# Nanobody substitutions against a MazG domain protein

The target was the NTP pyrophosphohydrolase MazG putative catalytic core domain-containing protein.

Target sequence: MPLTNQNVLGHEFLKGMYDDGYFPDHLVDKGKAILLRLCEEIEADAPADLEELYRLTHAATEEFNDLEEEFVNAGSELETAAREVIGEEFWFIATGYGFSNADPEELIATRNW

Starting nanobody, numbered sequentially rather than by an antibody scheme: EVQLVESGGGVVQPGGSLRLSCAASGFIIRLSIMYWYRQAAGIERELIAAIDGGGNTMYVDSVKGRFTISRDNSENTMYLQMNSLRAEDTGLYYCARLQLRRLPGGELGYFLSWGQGTLVTVSS

Predicted structure:
């Protein structure tokens, strides 16, 4: 189903990485797709508590773990700046769906980046 | 060092207006997603608005149409224009951003950072 949350629909995901020529756009596109699928899953599953939310964000985080290897193979590392941008997006999504009490660290606790 | 300083709070009557400021230092506000939160007595801190790096804004339903978030990149300052204020808007208002900090043990971790807050009281 298409996204309905107007706050999420208006947001420019991963802008800091798109604006930085260090990161290949086609790989940033994959990162954006992960985040958009996370939003779709939150809307479809309607997590009732933080435990249910974290299962979804952990799965998305693990997709970013796989994507990190593609960045490295293309000569781009997920460095501190990329980590900040990606972490901000998970927090933005959690708060945009009403989980303002989420732990920003737990959202992405399964990361290897 | 990241610092956030809120100001502009005060006492106003219902229907009144206030403009809050959030002065940022230690980072570039344009490069971050910035948030306004508020906390009424006995209630958890709640998100009310955000602005992303591209200037796109979001609002929770309770303030939509009454509050406007904006920023002045040259002053590294975010604003919250609050109109048509109601008694339920009373509370301590904070600006915030997600910050990457070094944890004990040397790993980097993500934390929400905020200032000291500015008090808004809406009463007749």
């Amino acid at each position: 189903m298409p996204l309905t949350n107007q706050n999420v629909l208006g947001h420019e995901f991963l802008k800091g990485m798109y604006d930085d020529g260090y990161f290949p756009d086609h790989l940033v596109d994959k990162g954006k797709a992960i985040l958009l699928r996370l939003c779709e899953e939150i809307e479809a599953d309607a997590p009732a508590d933080l435990e249910e939310l974290y299962r979804l964000t952990h799965a998305a985080t693990e997709e970013f773990n796989d994507l990190e290897e593609e960045f490295v193979n293309a000569g781009s590392e997920l460095e501190t700046a990329a980590r900040e941008v990606i972490g901000e997006e998970f927090w933005f999504i959690a708060t945009g769906y009403g989980f303002s009490n989420a732990d920003p660290e737990e959202l992405i606790a399964t990361r290897n980046w | 060092e990241v610092q956030l300083v809120e100001s502009g709070g005060g006492v106003v009557q219902p229907g009144g207006s206030l403009r809050l400021s959030c002065a940022a230092s230690g980072f570039i506000i344009r490069l971050s997603i910035m948030y306004w939160y508020r906390q009424a007595a006995g209630i958890e801190r709640e998100l009310i608005a955000a602005i992303d790096g591209g200037g796109n804004t979001m609002y929770v339903d309770s303030v939509k149409g009454r509050f406007t978030i904006s920023r002045d990149n040259s002053e590294n300052t975010m604003y919250l224009q609050m109109n048509s204020l109601r008694a339920e808007d009373t509370g301590l208002y904070y600006c915030a951003r997600l910050q990457l900090r070094r944890l004990p043990g040397g790993e980097l971790g993500y934390f929400l950072s905020w200032g000291q807050g500015t008090l808004v009281t809406v009463s007749s």

All structures and binding effects described here were computed, not measured.

## Variant 1: leucine 112 to tyrosine

Leucine 112 to tyrosine was expected to weaken the complex greatly. In CDR3, Leu112 had rested against target Trp91. The variant could not be placed reliably, so crowding by the larger ring was only a possible explanation.

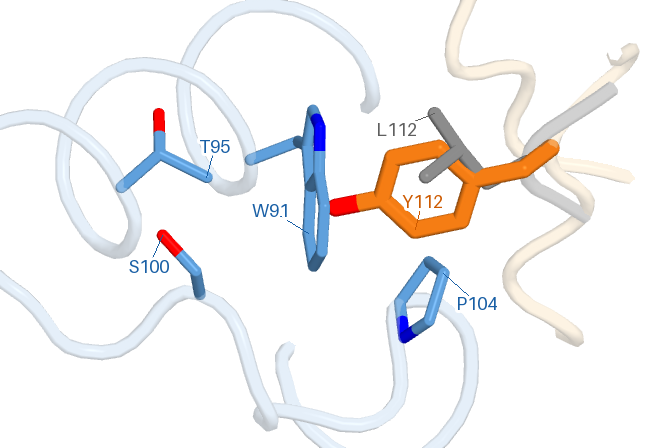
Leucine 112 (gray) to tyrosine (orange), overlaid on the earlier pose near target Trp91 and Pro104 (blue). These views use one predicted model apiece and draw its polar contacts as dashes; the text goes by what most predictions agree on, which may be fewer bonds.

## Variant 2: glycine 54 to lysine, tyrosine 110 to lysine

After both lysine substitutions, predicted affinity was far below that of the start. Gly54 in CDR2 had only grazed the target, whereas Tyr110 in CDR3 had lain against target Arg83, Gly87, Pro104, Ile108 and Arg111. Losing that ring may have been costly, but no dependable structure emerged.

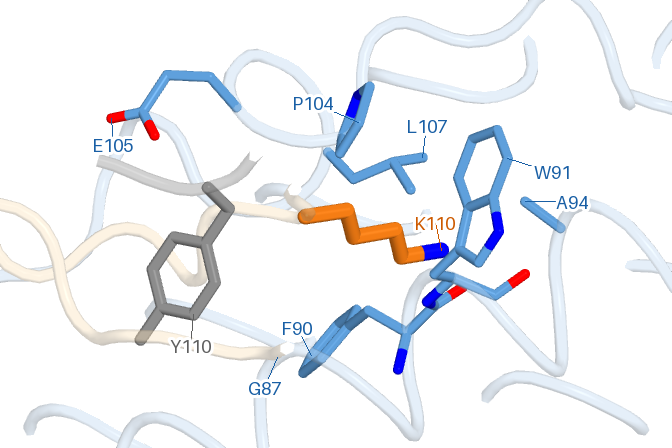
Tyrosine 110 to lysine, overlaid on the earlier pose near target Gly87, Trp91 and Pro104.

## Variant 3: glycine 53 to threonine

Glycine 53 to threonine was flagged as a predicted affinity gain and was carried forward. This CDR2 position only brushed target Lys15, before and after. Elsewhere, binder Ile33 left target His11, and binder Arg97 lost its salt bridge to target Glu88. The contacts did not explain the gain, though threonine may have stiffened the loop.

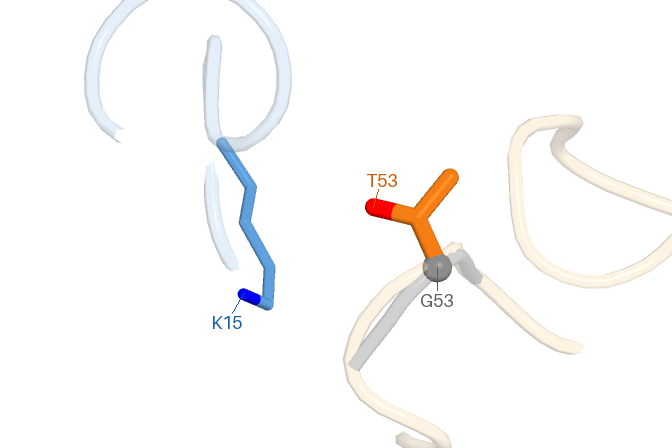
Glycine 53 to threonine beside target Lys15.

## Variant 4: serine 32 to aspartate

For modelled binding, serine 32 to aspartate was very harmful. In CDR1, Ser32 had lightly touched target Glu88. Aspartate put a negative charge beside that carboxylate, probably causing repulsion. Binder Tyr110 also lost contact with target Arg111.

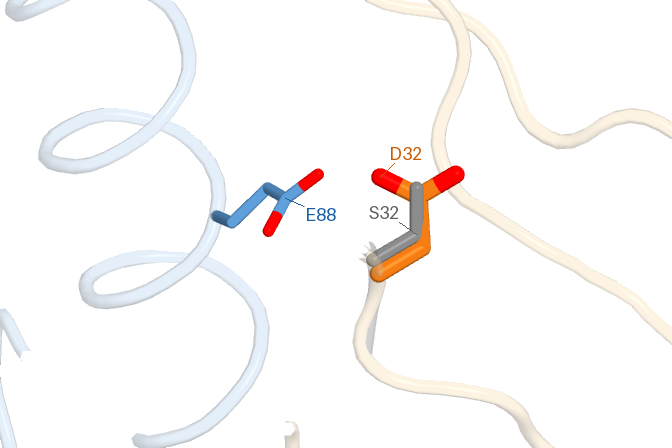
Serine 32 to aspartate beside target Glu88.

## Variant 5: aspartate 52 to threonine, tyrosine 110 to tryptophan

Relative to the best design so far, this pair was predicted to disfavor complex formation. In CDR2, Thr52 touched target His11 and Phe92 but lacked aspartate's hydrogen bonds to His11 and the Glu12 backbone. Binder Asn56 also lost its bond to Glu12. Trp110 kept broad packing but gave up tyrosine's hydrogen bond to the target Arg83 backbone. Either substitution could have been responsible.

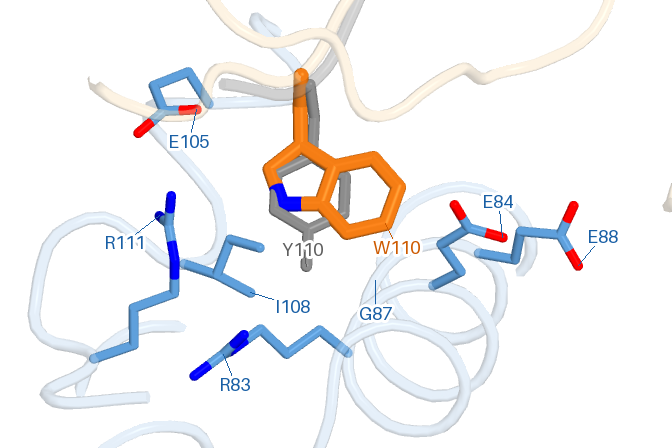
Tyrosine 110 to tryptophan among target Arg83, Glu84, Gly87 and Ile108.

## Variant 6: asparagine 56 to aspartate, tyrosine 110 to threonine

This variant was predicted to bind much less tightly than the best design so far. Asn56 in CDR2 had hydrogen-bonded to target Glu12 and the Gly10 backbone. Aspartate replaced a donor with a potentially repulsive charge, and threonine removed the ring at 110. Without a reliable complex, both explanations remained inferences.

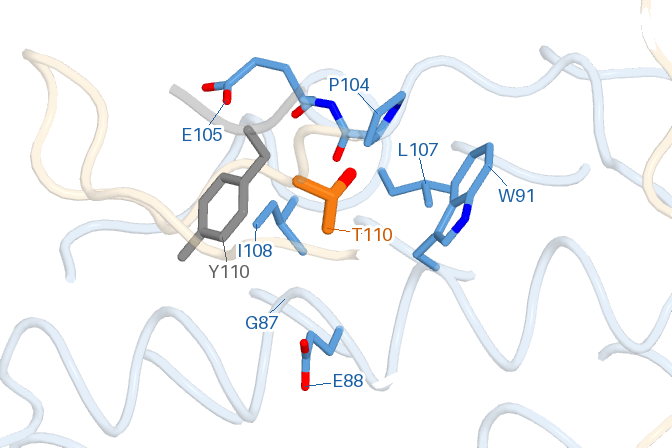
Tyrosine 110 to threonine, overlaid on the earlier pose near target Gly87, Pro104 and Ile108.

## Variant 7: leucine 98 to glutamate, leucine 112 to phenylalanine

These CDR3 substitutions were expected to weaken the complex severely. Both leucines had contacted target Trp91, and Leu98 had also met target Gly87, Glu88 and Pro104. The binding geometry became uncertain. A carboxylate probably suited this nonpolar patch beside Glu88 poorly, and phenylalanine may have added crowding.

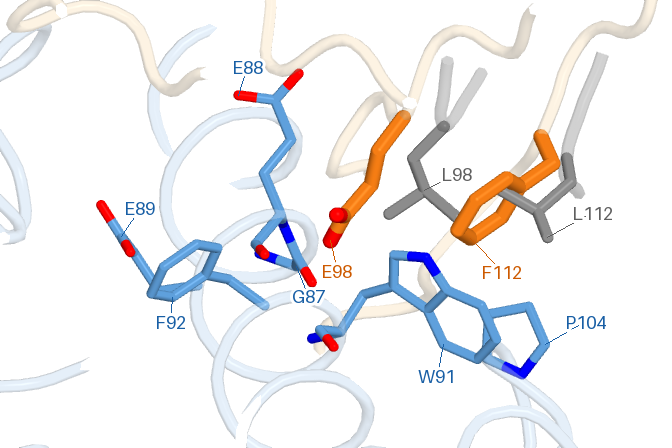
Leucine 98 to glutamate and leucine 112 to phenylalanine, overlaid on the earlier pose near target Glu88 and Trp91.

## Variant 8: methionine 58 to histidine, tyrosine 110 to alanine

After these substitutions, computed affinity was far lower. Met58 in CDR2 had reached target Asn7, Phe92 and Gly96. Histidine was more polar and less flexible, and alanine was presumably too small to replace the packing of Tyr110. No trustworthy arrangement was available to check either idea.

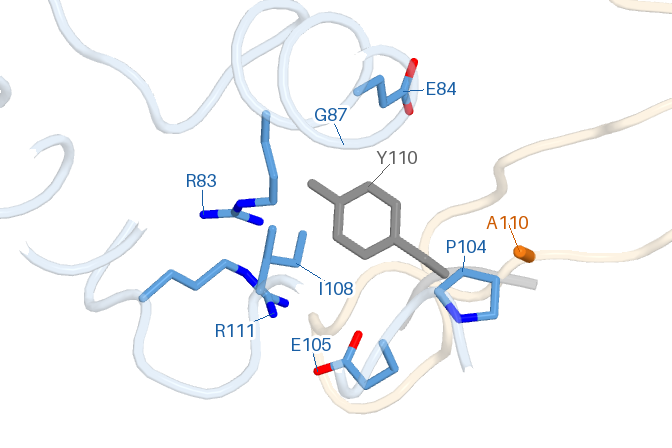
Tyrosine 110 to alanine, with target Arg83, Pro104 and Ile108.

## Variant 9: isoleucine 33 to histidine, methionine 58 to leucine

This pair was flagged as a large predicted affinity loss. His33 in CDR1 kept contact with target Glu88 and Phe92, reached His11 and hydrogen-bonded to Glu89. Binder Ser32 gained a bond to target Glu88, while Leu58 lost methionine's contact with target Gly96. The contacts did not readily explain the loss, although burying a polar ring may have cost more than the new bonds returned.

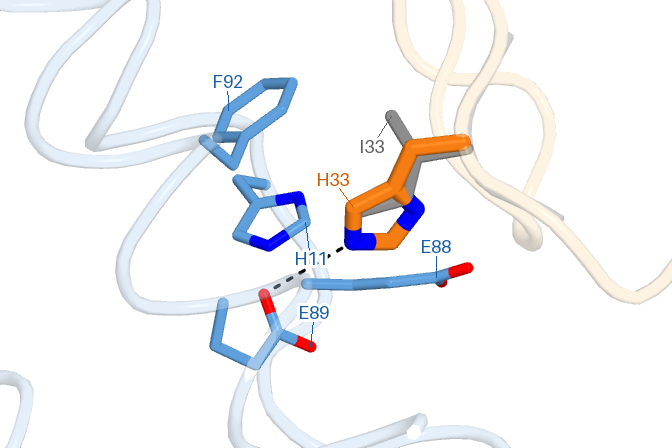
Isoleucine 33 to histidine among target His11, Glu88, Glu89 and Phe92.

## Variant 10: tyrosine 35 to histidine

For predicted binding, tyrosine 35 to histidine was very harmful. Tyr35 in CDR1 had leaned on target Trp91. The variant had no well-defined placement, and its smaller, more polar ring may have covered the tryptophan poorly.

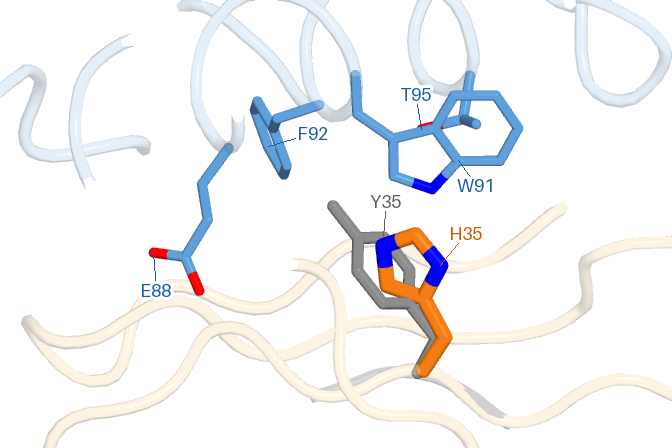
Tyrosine 35 to histidine, overlaid on the earlier pose near target Trp91 and Phe92.

## Variant 11: tyrosine 35 to leucine, methionine 58 to isoleucine

Relative to the best design so far, these substitutions strongly disfavored the modelled complex. Leu35 scarcely reached target Trp91, while Ile58 added contacts with target Trp91 and Thr95. The nanobody shifted, separating its Ile33 from target Phe92 and breaking the bond from its Asp52 to target His11. Together with variant 10, this suggested a preference for tyrosine at 35.

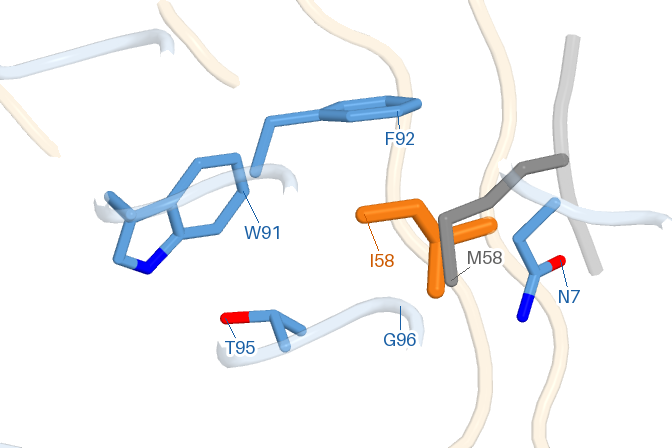
Methionine 58 to isoleucine among target Asn7, Trp91, Phe92 and Thr95.

## Variant 12: isoleucine 33 to valine, leucine 108 to glutamine

This variant was computed to bind far less tightly than the best design so far. Ile33 had packed against target Glu88 and Phe92, where valine may have been too short. Leu108 in CDR3 had bonded to target Arg111 through its backbone, which glutamine could in principle also do. With no credible structure, the cause stayed unresolved.

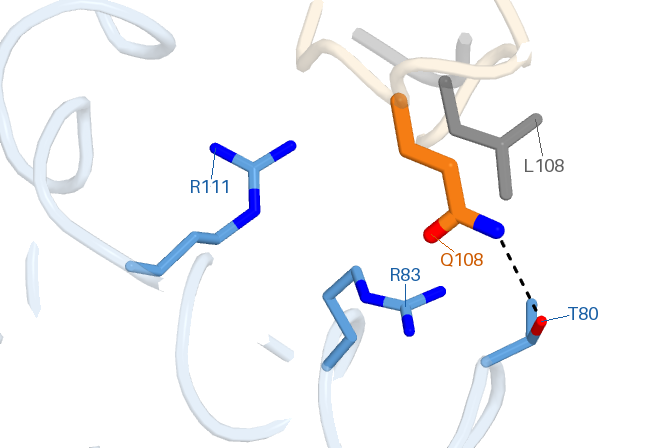
Leucine 108 to glutamine, with target Thr80, Arg83 and Arg111.

## Variant 13: leucine 98 to isoleucine, tyrosine 110 to asparagine

This pair was expected to weaken the complex greatly. Ile98 lost leucine's contact with target Gly87, and Asn110 kept only its backbone hydrogen bond to target Glu105. Binder Met58 also left target Gly96, and binder Tyr59 lost its backbone bond to target Asn7. The missing aromatic packing was a plausible cause, but it was not isolated.

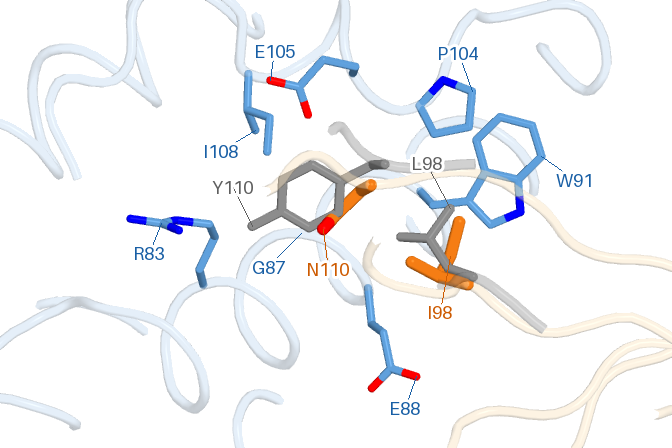
Leucine 98 to isoleucine and tyrosine 110 to asparagine, with target Gly87, Trp91 and Glu105.

## Variant 14: threonine 53 to serine, tyrosine 110 to phenylalanine

After these substitutions, predicted affinity was about the same, and neither was kept. Ser53 still only skimmed target Lys15. Phe110 lost the hydrogen bond to the target Arg83 backbone but packed against target Arg83, Glu84, Gly87, Pro104 and Ile108. The ring apparently mattered more than its hydroxyl.

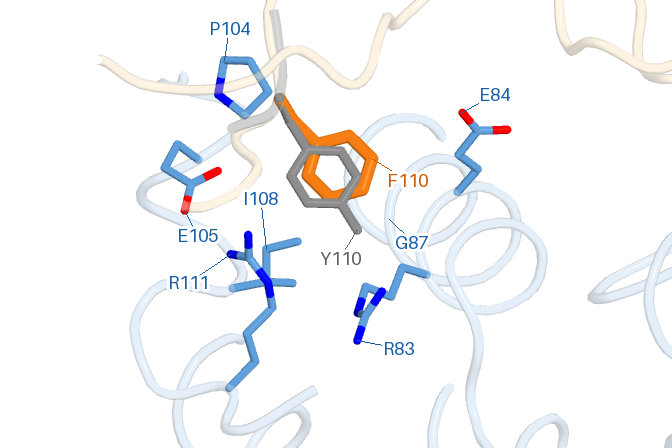
Tyrosine 110 to phenylalanine among target Arg83, Gly87, Pro104 and Ile108.

## Variant 15: serine 32 to threonine, asparagine 56 to tyrosine

This pair was flagged as making little difference to predicted affinity and was not retained. Thr32, like serine, hardly met target Glu88. Tyr56 kept the hydrogen bond to the target Gly10 backbone and traded the one to target Glu12 for a bond to the Gln6 backbone and packing against His11, perhaps an even exchange.

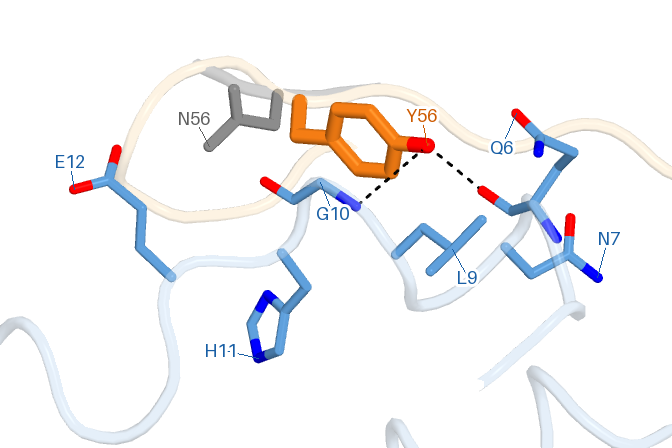
Asparagine 56 to tyrosine near target Gln6, Gly10, His11 and Glu12.

## Variant 16: glycine 109 to arginine, tyrosine 110 to phenylalanine

For modelled binding, this pair was beneficial, and both substitutions joined Thr53 in the best design so far. Arg109 lay against target Glu105, which glycine had only grazed, while Phe110 packed as in variant 14. Binder Leu100 gained contact with target Arg83, though binder Leu108 lost its bond to target Arg111. A positive side chain may have suited Glu105, but no salt bridge appeared and arginine was not tested alone.

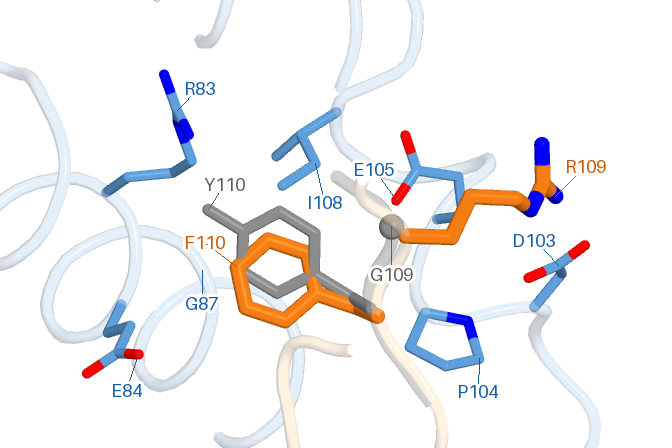
Glycine 109 to arginine and tyrosine 110 to phenylalanine near target Arg83, Glu105 and Ile108.

## Variant 17: serine 32 to histidine, leucine 112 to isoleucine

Relative to the best design so far, this pair was predicted to favor complex formation, and both substitutions were kept. His32 packed against target Glu88 and hydrogen-bonded to it. Ile112 held target Trp91 and also reached Pro104. Target Glu84 gained a salt bridge with binder Arg97 and a bond to the Leu100 backbone, and the binder Ile33 backbone bonded to target Glu88. These gains apparently outweighed the lost contact between binder Phe110 and target Arg83, though neither substitution could be credited alone.

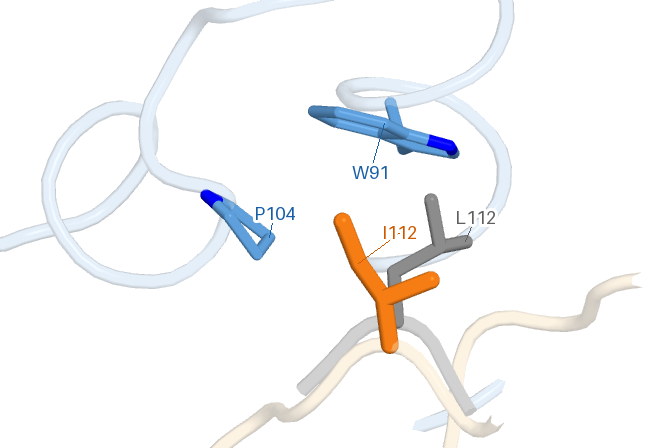
Leucine 112 to isoleucine beside target Trp91 and Pro104.

## The final design and what the predictions favored

Variant 17 was the best overall, with far better predicted binding than the start. It carried the substituted residues His32, Thr53, Arg109, Phe110 and Ile112.

Final sequence: EVQLVESGGGVVQPGGSLRLSCAASGFIIRLHIMYWYRQAAGIERELIAAIDTGGNTMYVDSVKGRFTISRDNSENTMYLQMNSLRAEDTGLYYCARLQLRRLPGGELRFFISWGQGTLVTVSS

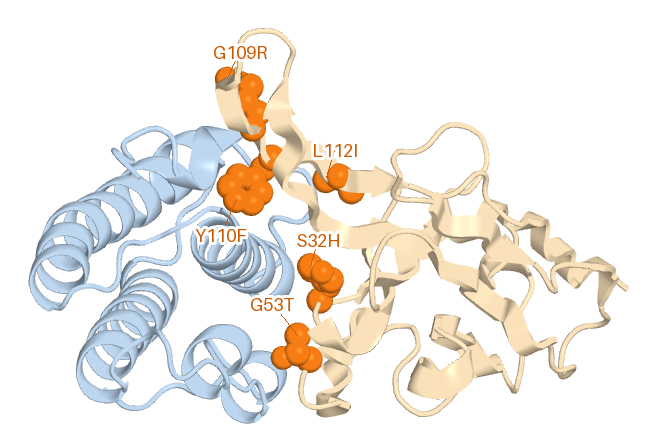
The final complex, with the target pale blue, the binder pale orange and side chains that differ from the start as orange spheres.

The predictions favored covering target Trp91 and Pro104 with binder Tyr35 and aliphatic side chains at 98 and 112, and meeting target Phe92 with Ile33. Binder position 110 did best with tyrosine or phenylalanine against target Gly87 and Ile108. Around this core, the acidic target residues Glu84, Glu88 and Glu105 were matched by binder Arg97, His32 and Arg109, respectively. In CDR2, the best design kept Asp52 bonded to target His11 and Glu12, along with Thr53 and Met58, while position 56 tolerated asparagine or tyrosine.

The predictions disfavored aspartate at 32, histidine at 35 and tyrosine at 112. Paired substitutions argued, less directly, against new acids at 56 or 98, replacing Ile33 or Met58, and giving up the aromatic ring at 110.